Student: The target is a putative pre-16S rRNA nuclease from unclassified Candidatus Saccharibacteria.

Target sequence: MIRIVMILAIDWGKKRMGCARADARARLPEPFGSFVHDDDIFQQIRSTVKAQQVGIIVVGLPRNMSGEETRQSREVRRFVAELKNQLQCPIVLQDETLTSHYTGELRQRFPHADTDSLAATLILGDYLQSI

Starting minibinder: SEAEETKPSWLAELDLLLRAAAQALREYKAGLATRGDVEFDISYARNKFEEYKEDMKELGQADPEIDRAIEGILKALEEALNQ

Here is the predicted structure of the unmutated complex.
Amino acid sequence: MIRIVMILAIDWGKKRMGCARADARARLPEPFGSFVHDDDIFQQIRSTVKAQQVGIIVVGLPRNMSGEETRQSREVRRFVAELKNQLQCPIVLQDETLTSHYTGELRQRFPHADTDSLAATLILGDYLQSI
Amino acid sequence: SEAEETKPSWLAELDLLLRAAAQALREYKAGLATRGDVEFDISYARNKFEEYKEDMKELGQADPEIDRAIEGILKALEEALNQ
């Protein structure tokens, strides 16, 4: 039996959020656009989850250079708590401190992707390598 | 990833769901998630497991060793939540 299950990654931001996706079996992350972070953000994410058959969401958790959570990390956790109230799929956090290494290669593969979506792609790539 | 071995789509999904439940449990033990967060992720994984198990039985493709392994992981997560 073949079933499509997508992983959606979100790079949280105060004004915009980058998105990336990967098939759970193929595990090849790719940029998937971005959202404006406004009052419709949860509806937009719900619609994307439904349209893309998303089975799990990965949200980047920022950390400072010492590996510690910051004020932005608390905003992300608050966003995730509300996202859990709005959705029916699991949501996991992925630390962002180990992502800088792939930027050049991603830009070459996806020369027209916006910066936010590339950041989300790095998050998803790191998540997939960690599990 | 393992290039020589390809998981079925449902097993790849279930692997992710089990890891999500494990993360929720670690967050709970660290005081960063609620018991309800962990219960949701475990129940979600279990419901998908039961769904896939029934689907594979209907197709004549059930694998009791895989089923036992997944059941063992789910039971371990449930027990750890209660300790």

Every structure and outcome here comes from comparing computed models of the complex, and none is measured.

The first trial is E27→N, in the binder's first helix, where E27 forms a salt bridge with the target's R77. Does it compromise recognition of the target?

Tutor: Yes, predicted recognition is compromised. Asparagine, shorter and uncharged, finds no lasting partner, and the binder's Q23 also loses its contacts with the target's V92 and L93. The salt bridge probably helps hold this end of the helix in place. The starting design remains the template, the best design so far, on which each trial builds.

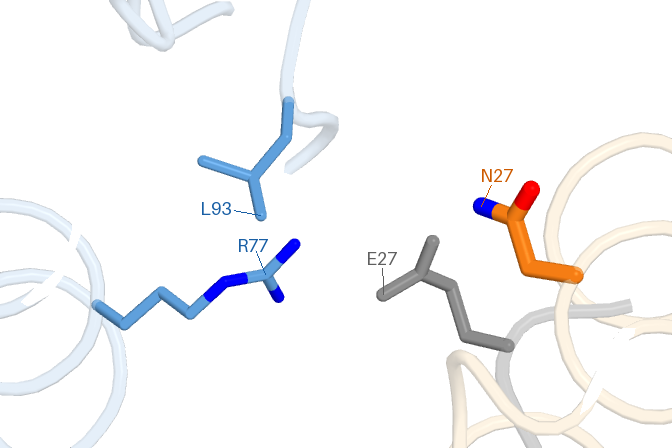
E27→N near the target's R77 and L93, with the old side chain gray, the new one orange and target residues blue. Throughout, dashed lines are the polar contacts of just the one model drawn; some don't hold up in repeat predictions, and the text doesn't count them.

Student: The binder's L16, also in the first helix, nestles among the target's I7, A24, I56, Y127 and I131. Does L16→F reduce affinity?

Tutor: Yes, it sharply reduces predicted affinity. The binder can no longer be placed reliably on the target. Phenylalanine is hydrophobic too, so the likely trouble is shape: a broad, rigid ring in a pocket that fits leucine.

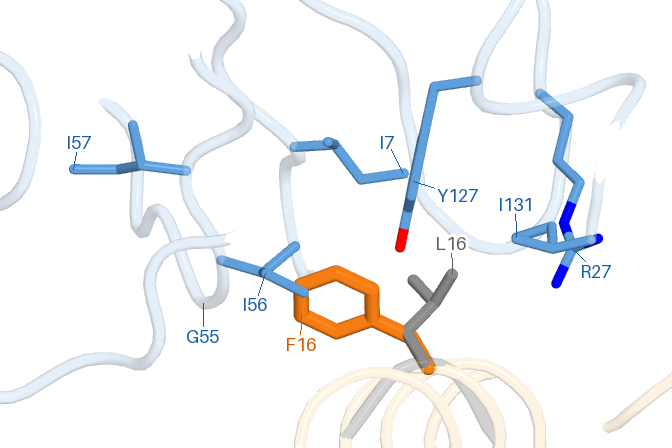
L16→F laid onto the template's pose, among the target's I7, I56, Y127 and I131.

Student: The binder's Q23 lies against the target's V92 and hydrogen-bonds to the backbone of its L93. What's the effect of Q23→K on binding?

Tutor: Negative, as predicted here. Lysine keeps the V92 contact but loses the hydrogen bond, and the bridge from the binder's E27 to the target's R77 goes too. Its length seems enough for packing, while its charged tip is a poor substitute for an amide.

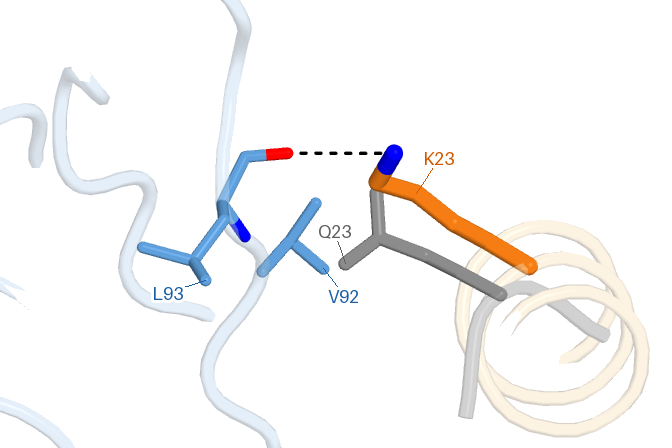
Q23→K beside the target's V92 and L93.

Student: The binder's L17 rests on the target's P90. If you tried L17→P, what outcome would you anticipate?

Tutor: A steep decline in predicted binding, with no dependable arrangement of the complex. Proline lacks the backbone hydrogen that a helix needs, so it probably distorts the first helix as well as removing a hydrophobic contact.

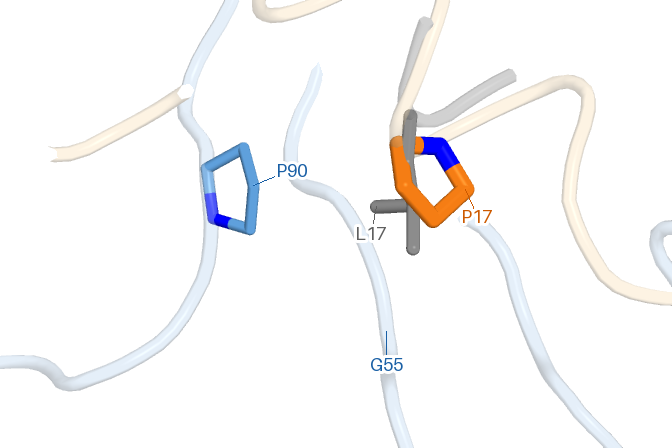
L17→P laid onto the template's pose, near the target's G55 and P90.

Student: The binder's A12 only grazes the target's A24, R25 and R27, while its R19 leans on the target's I131. Would you expect A12→Y + R19→Q to loosen the binder's hold?

Tutor: No, the modelled hold tightens, and this becomes the template. Y12 lies against the target's R25, and its backbone hydrogen-bonds to R27. Q19 keeps the I131 contact. The added surface could help, as could removing a positive charge near the target's arginines, but this trial cannot separate the two replacements.

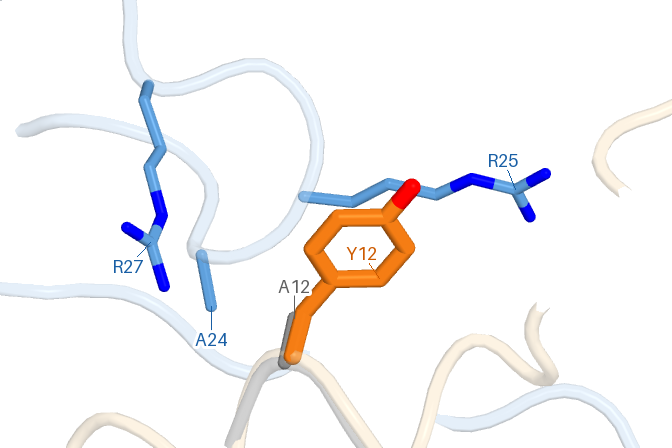
A12→Y beside the target's A24, R25 and R27.

Student: L32, in the loop after the binder's first helix, sits against the target's R77. Does L32→E compromise recognition?

Tutor: Yes, predicted recognition suffers badly, and no trustworthy placement emerges. Glutamate might look like a natural partner for arginine, but leucine probably covers the nonpolar stem of R77, a job that a carboxylate does poorly. The target's nearby E69 may also repel the new charge.

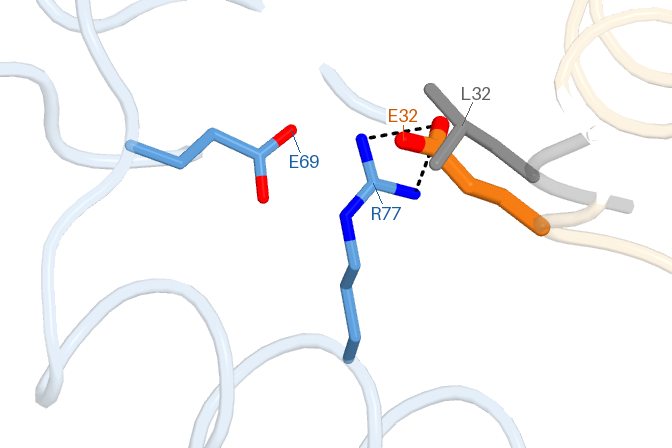
L32→E near the target's E69 and R77.

Student: In this template, the binder's Q23 touches both V92 and L93 of the target and keeps its hydrogen bond to the L93 backbone. Does Q23→T reduce affinity?

Tutor: Yes, computed affinity falls a long way. Threonine only brushes V92. The binder's L32 also leaves the target's R77, and its E51 and Y52 lose contacts with the target's R3. Threonine is probably too short for the hydrogen bond, and its branching close to the backbone suits helices poorly.

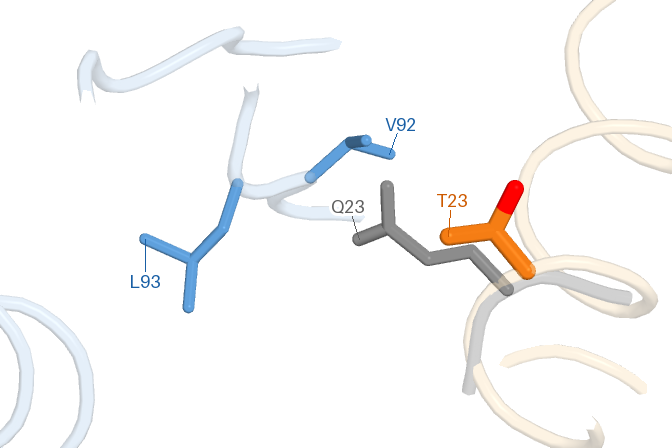
Q23→T beside the target's V92 and L93.

Student: In the first helix, the binder's E13 contacts the target's V5, and its A20 skims the target's I56, P90 and V92. What does E13→R + A20→I do to binding?

Tutor: Negative, and strongly so in the prediction, which cannot settle where the binder sits. Arginine may be repelled by the target's R3, or isoleucine may crowd a gap sized for alanine. Either or both could be responsible.

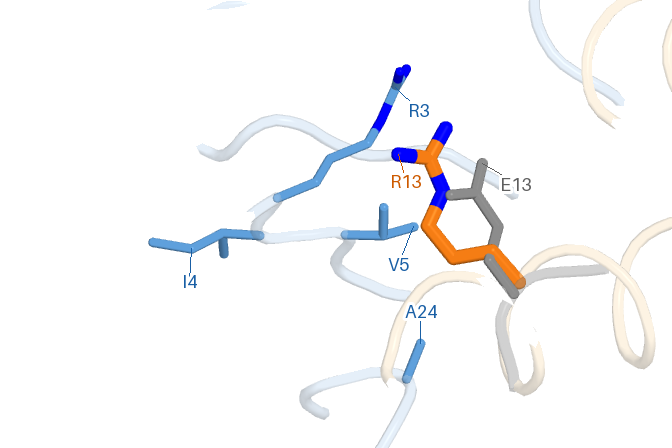
E13→R laid onto the template's pose, near the target's R3, I4, V5 and A24.

Student: P8, early in the binder's first helix, has no regular contact with the target. What would you anticipate from P8→M?

Tutor: An improvement in predicted binding, so M8 joins Y12 and Q19 in the template. Methionine makes no lasting contact here either, but the binder's E5 gains a salt bridge with the target's R25, and its W10 meets the target's R3. Some contacts lapse, including those of the binder's E51 and Y52 with R3. Removing proline plausibly lets the helix begin more regularly and repositions its neighbours.

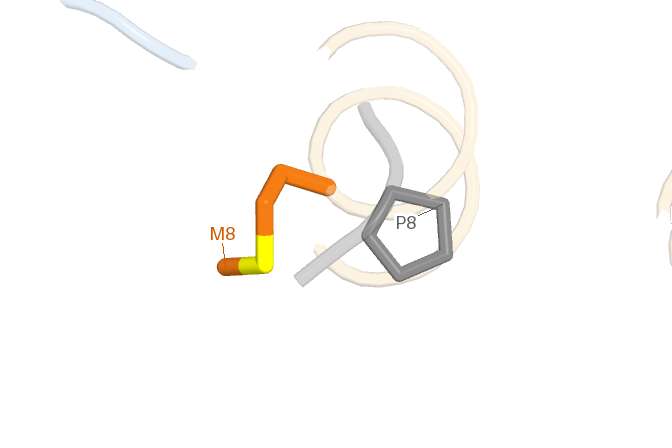
P8→M, with no target residue close enough to be drawn.

Student: The binder's Q23 still touches the target's V92 and L93 and bonds to the L93 backbone. Would you expect Q23→T to loosen the hold of this new template?

Tutor: Yes, the predicted hold again loosens greatly. Threonine has no stable partner, and the binder's E27 and L32 both let go of the target's R77. The gain at the other end of the helix apparently does not relieve the need for glutamine.

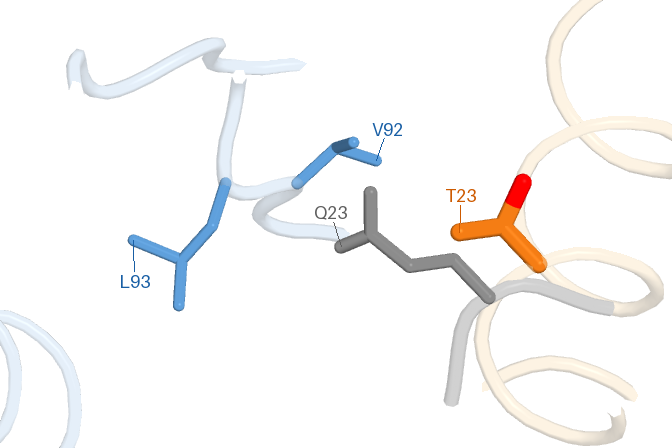
Q23→T with the target's V92 and L93.

Student: The binder's E2 hydrogen-bonds to the backbone of the target's M1, and its Q23 has those same V92 and L93 contacts. Does E2→W + Q23→N compromise recognition?

Tutor: Yes, modelled recognition is compromised. W2 finds no consistent contact, N23 just grazes V92, and the binder's E27 loses the target's R77. Asparagine keeps the amide but is one carbon shorter, which suggests that reach matters, though tryptophan may share the blame.

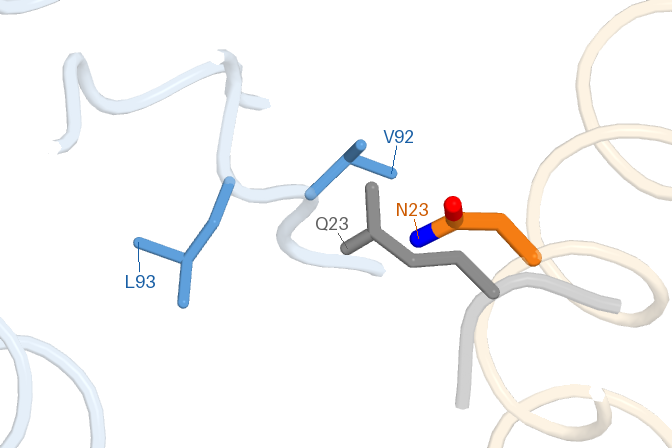
Q23→N beside the target's V92 and L93.

Student: Back to the binder's E27 and its salt bridge with the target's R77. Does E27→D reduce affinity?

Tutor: Yes, it reduces expected affinity. Aspartate keeps the charge yet fails to form the bridge, and the binder's L16 shifts from the target's I56 and Y127 toward A24. Together with the asparagine result, this suggests that the position needs glutamate's length to bring its charge to R77.

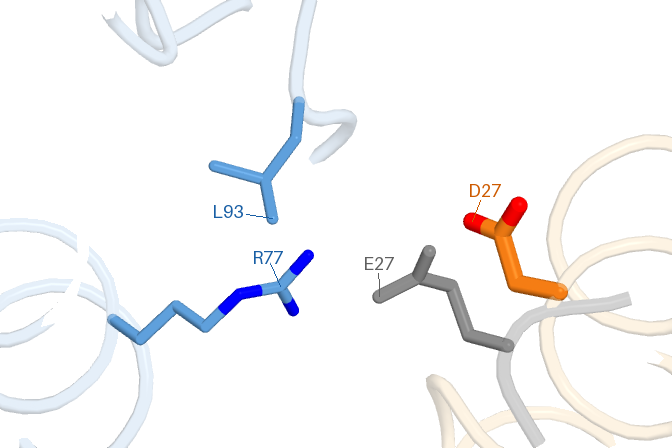
E27→D near the target's R77 and L93.

Student: R68, in the binder's third helix, makes no sustained contact with the target. What's the effect of R68→A?

Tutor: Neutral, by the prediction, so the template stays. Alanine has no target partner either, as fits a position outside the interface. The bridge between the binder's E5 and the target's R25 disappears at no evident cost.

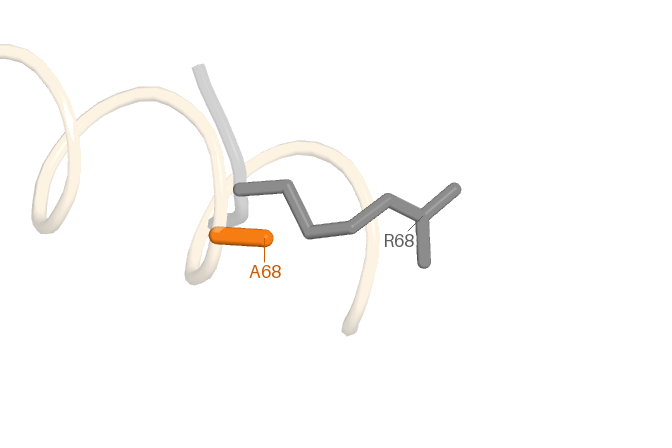
R68→A, with no target residue near enough to be drawn.

Student: The binder's E2 bonds to the backbone of the target's M1, and its E27 pairs with the target's R77. What would you anticipate from E2→W + E27→D?

Tutor: A decline in computed binding. Tryptophan now lies against the target's M1 and I2, but D27 is unpaired, and the binder's Q23 and L32 lose contacts with the target's V92, L93 and R77. Aspartate alone already does harm, so it could account for this, and tryptophan's new contacts do not rescue it.

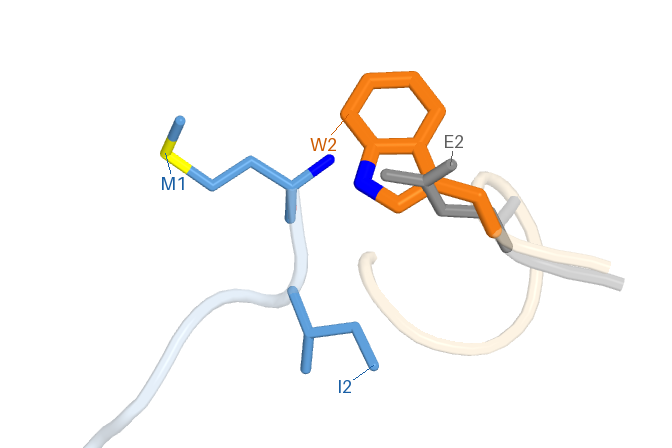
E2→W beside the target's M1 and I2.

Student: The binder's L32 rests on the target's R77, and D37, in its second helix, forms a salt bridge with the target's K84. Would you expect L32→Q + D37→W to loosen the hold?

Tutor: Yes, the modelled hold loosens a great deal. Yet Q32 touches and hydrogen-bonds to R77, W37 covers the target's V80 and K84, and the binder's D41 takes over the K84 bridge. The binder's E5 and Y44 do lose the target's R25 and C89, respectively, but the contacts don't readily explain so large a drop, and neither replacement can be singled out.

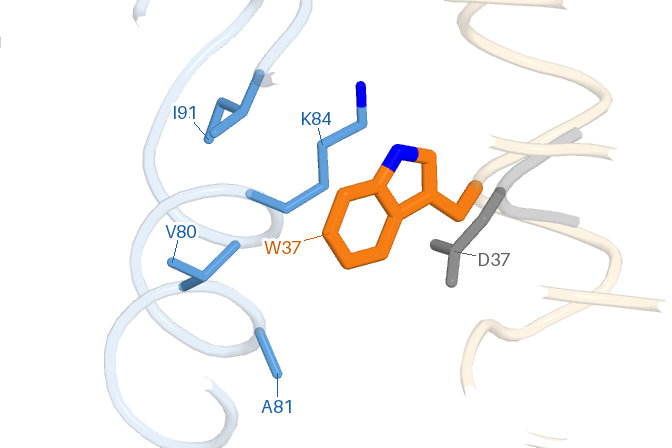
D37→W near the target's V80, A81, K84 and I91.

Student: Take the binder's E2 on its own, with its hydrogen bond to the target's M1 backbone. Does E2→Q compromise recognition?

Tutor: No, predicted recognition is essentially unaffected, and the template keeps E2. Glutamine only brushes the target's M1 and I2, while the binder's E5 picks up a contact with I2. The hydrogen bond at this tip of the helix seems dispensable.

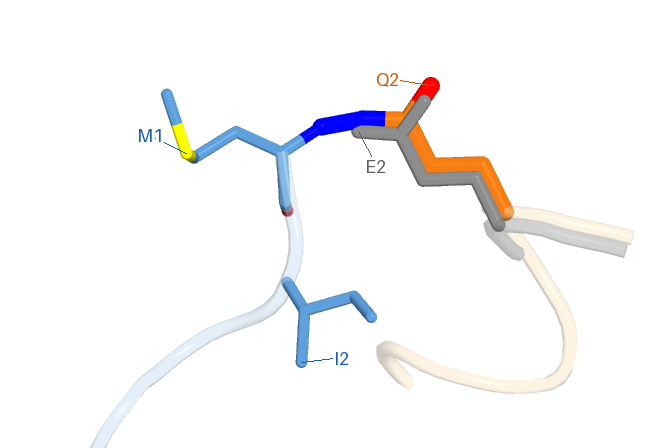
E2→Q beside the target's M1 and I2.

Student: And where the binder's L32 meets the target's R77, does L32→F reduce affinity?

Tutor: No, it leaves predicted affinity about as is, so the template keeps leucine. Phenylalanine also lies against R77. Unlike position 16, this loop position seems to have room for a ring, and the contrast with glutamate suggests that nonpolar surface is what counts.

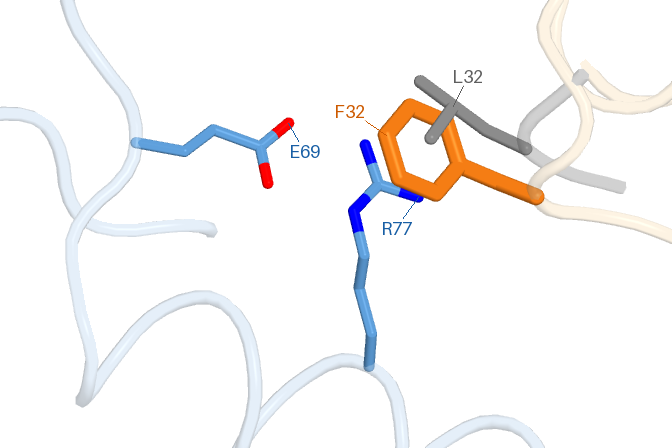
L32→F near the target's E69 and R77.

Student: The binder's Y12 now lies along the target's R25 and R27. What's the effect of Y12→A?

Tutor: Positive for predicted binding, and this becomes the template. The restored alanine tucks against the target's A24 and R25. The binder's S9 adds packing against the target's R3, and its L16 trades the target's Y127 for A24. A small side chain may let the helix settle closer. The earlier paired gain may therefore owe more to R19→Q, although tyrosine could behave differently while P8 is present.

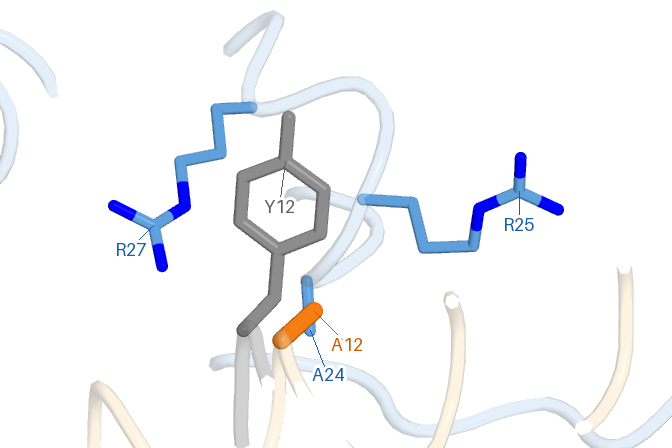
Y12→A beside the target's A24, R25 and R27.

Student: Which design comes out best overall?

Tutor: This last template, which differs from the start by P8→M + R19→Q. It is predicted to bind far better, with a confidently modelled interface.

Final sequence: SEAEETKMSWLAELDLLLQAAAQALREYKAGLATRGDVEFDISYARNKFEEYKEDMKELGQADPEIDRAIEGILKALEEALNQ

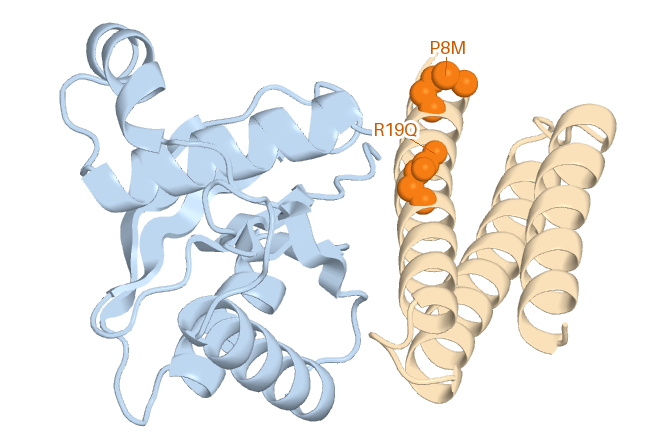
The whole final complex, with the target pale blue, the binder pale orange and the side chains from P8→M + R19→Q as orange spheres.

Student: So what does this target want from a binder?

Tutor: The predictions favor an unbroken first helix carrying most of the interface. At its centre, leucine at 16 fits against the target's I7, A24 and I56, and leucine at 17 covers its P90. Further along, reach appears crucial: glutamine at 23 for the target's L93 backbone, and glutamate at 27 for its R77. The favored helix also has methionine in place of proline at 8, a small alanine at 12 and glutamine at 19.

The binder's acidic E5, E13, D15 and D37 pair with the target's R25, R3, R27 and K84, respectively, and its aromatic F40 and Y44 cover the target's Q88 to P90, though no trial changes any of these alone. Binder position 32 does well with leucine or phenylalanine, while 2 and 68 tolerate glutamine and alanine, respectively.

The predictions argue against phenylalanine at 16, proline at 17, lysine or shorter side chains at 23, shorter ones at 27 and glutamate at 32. They also disfavor E13→R + A20→I and L32→Q + D37→W as pairs.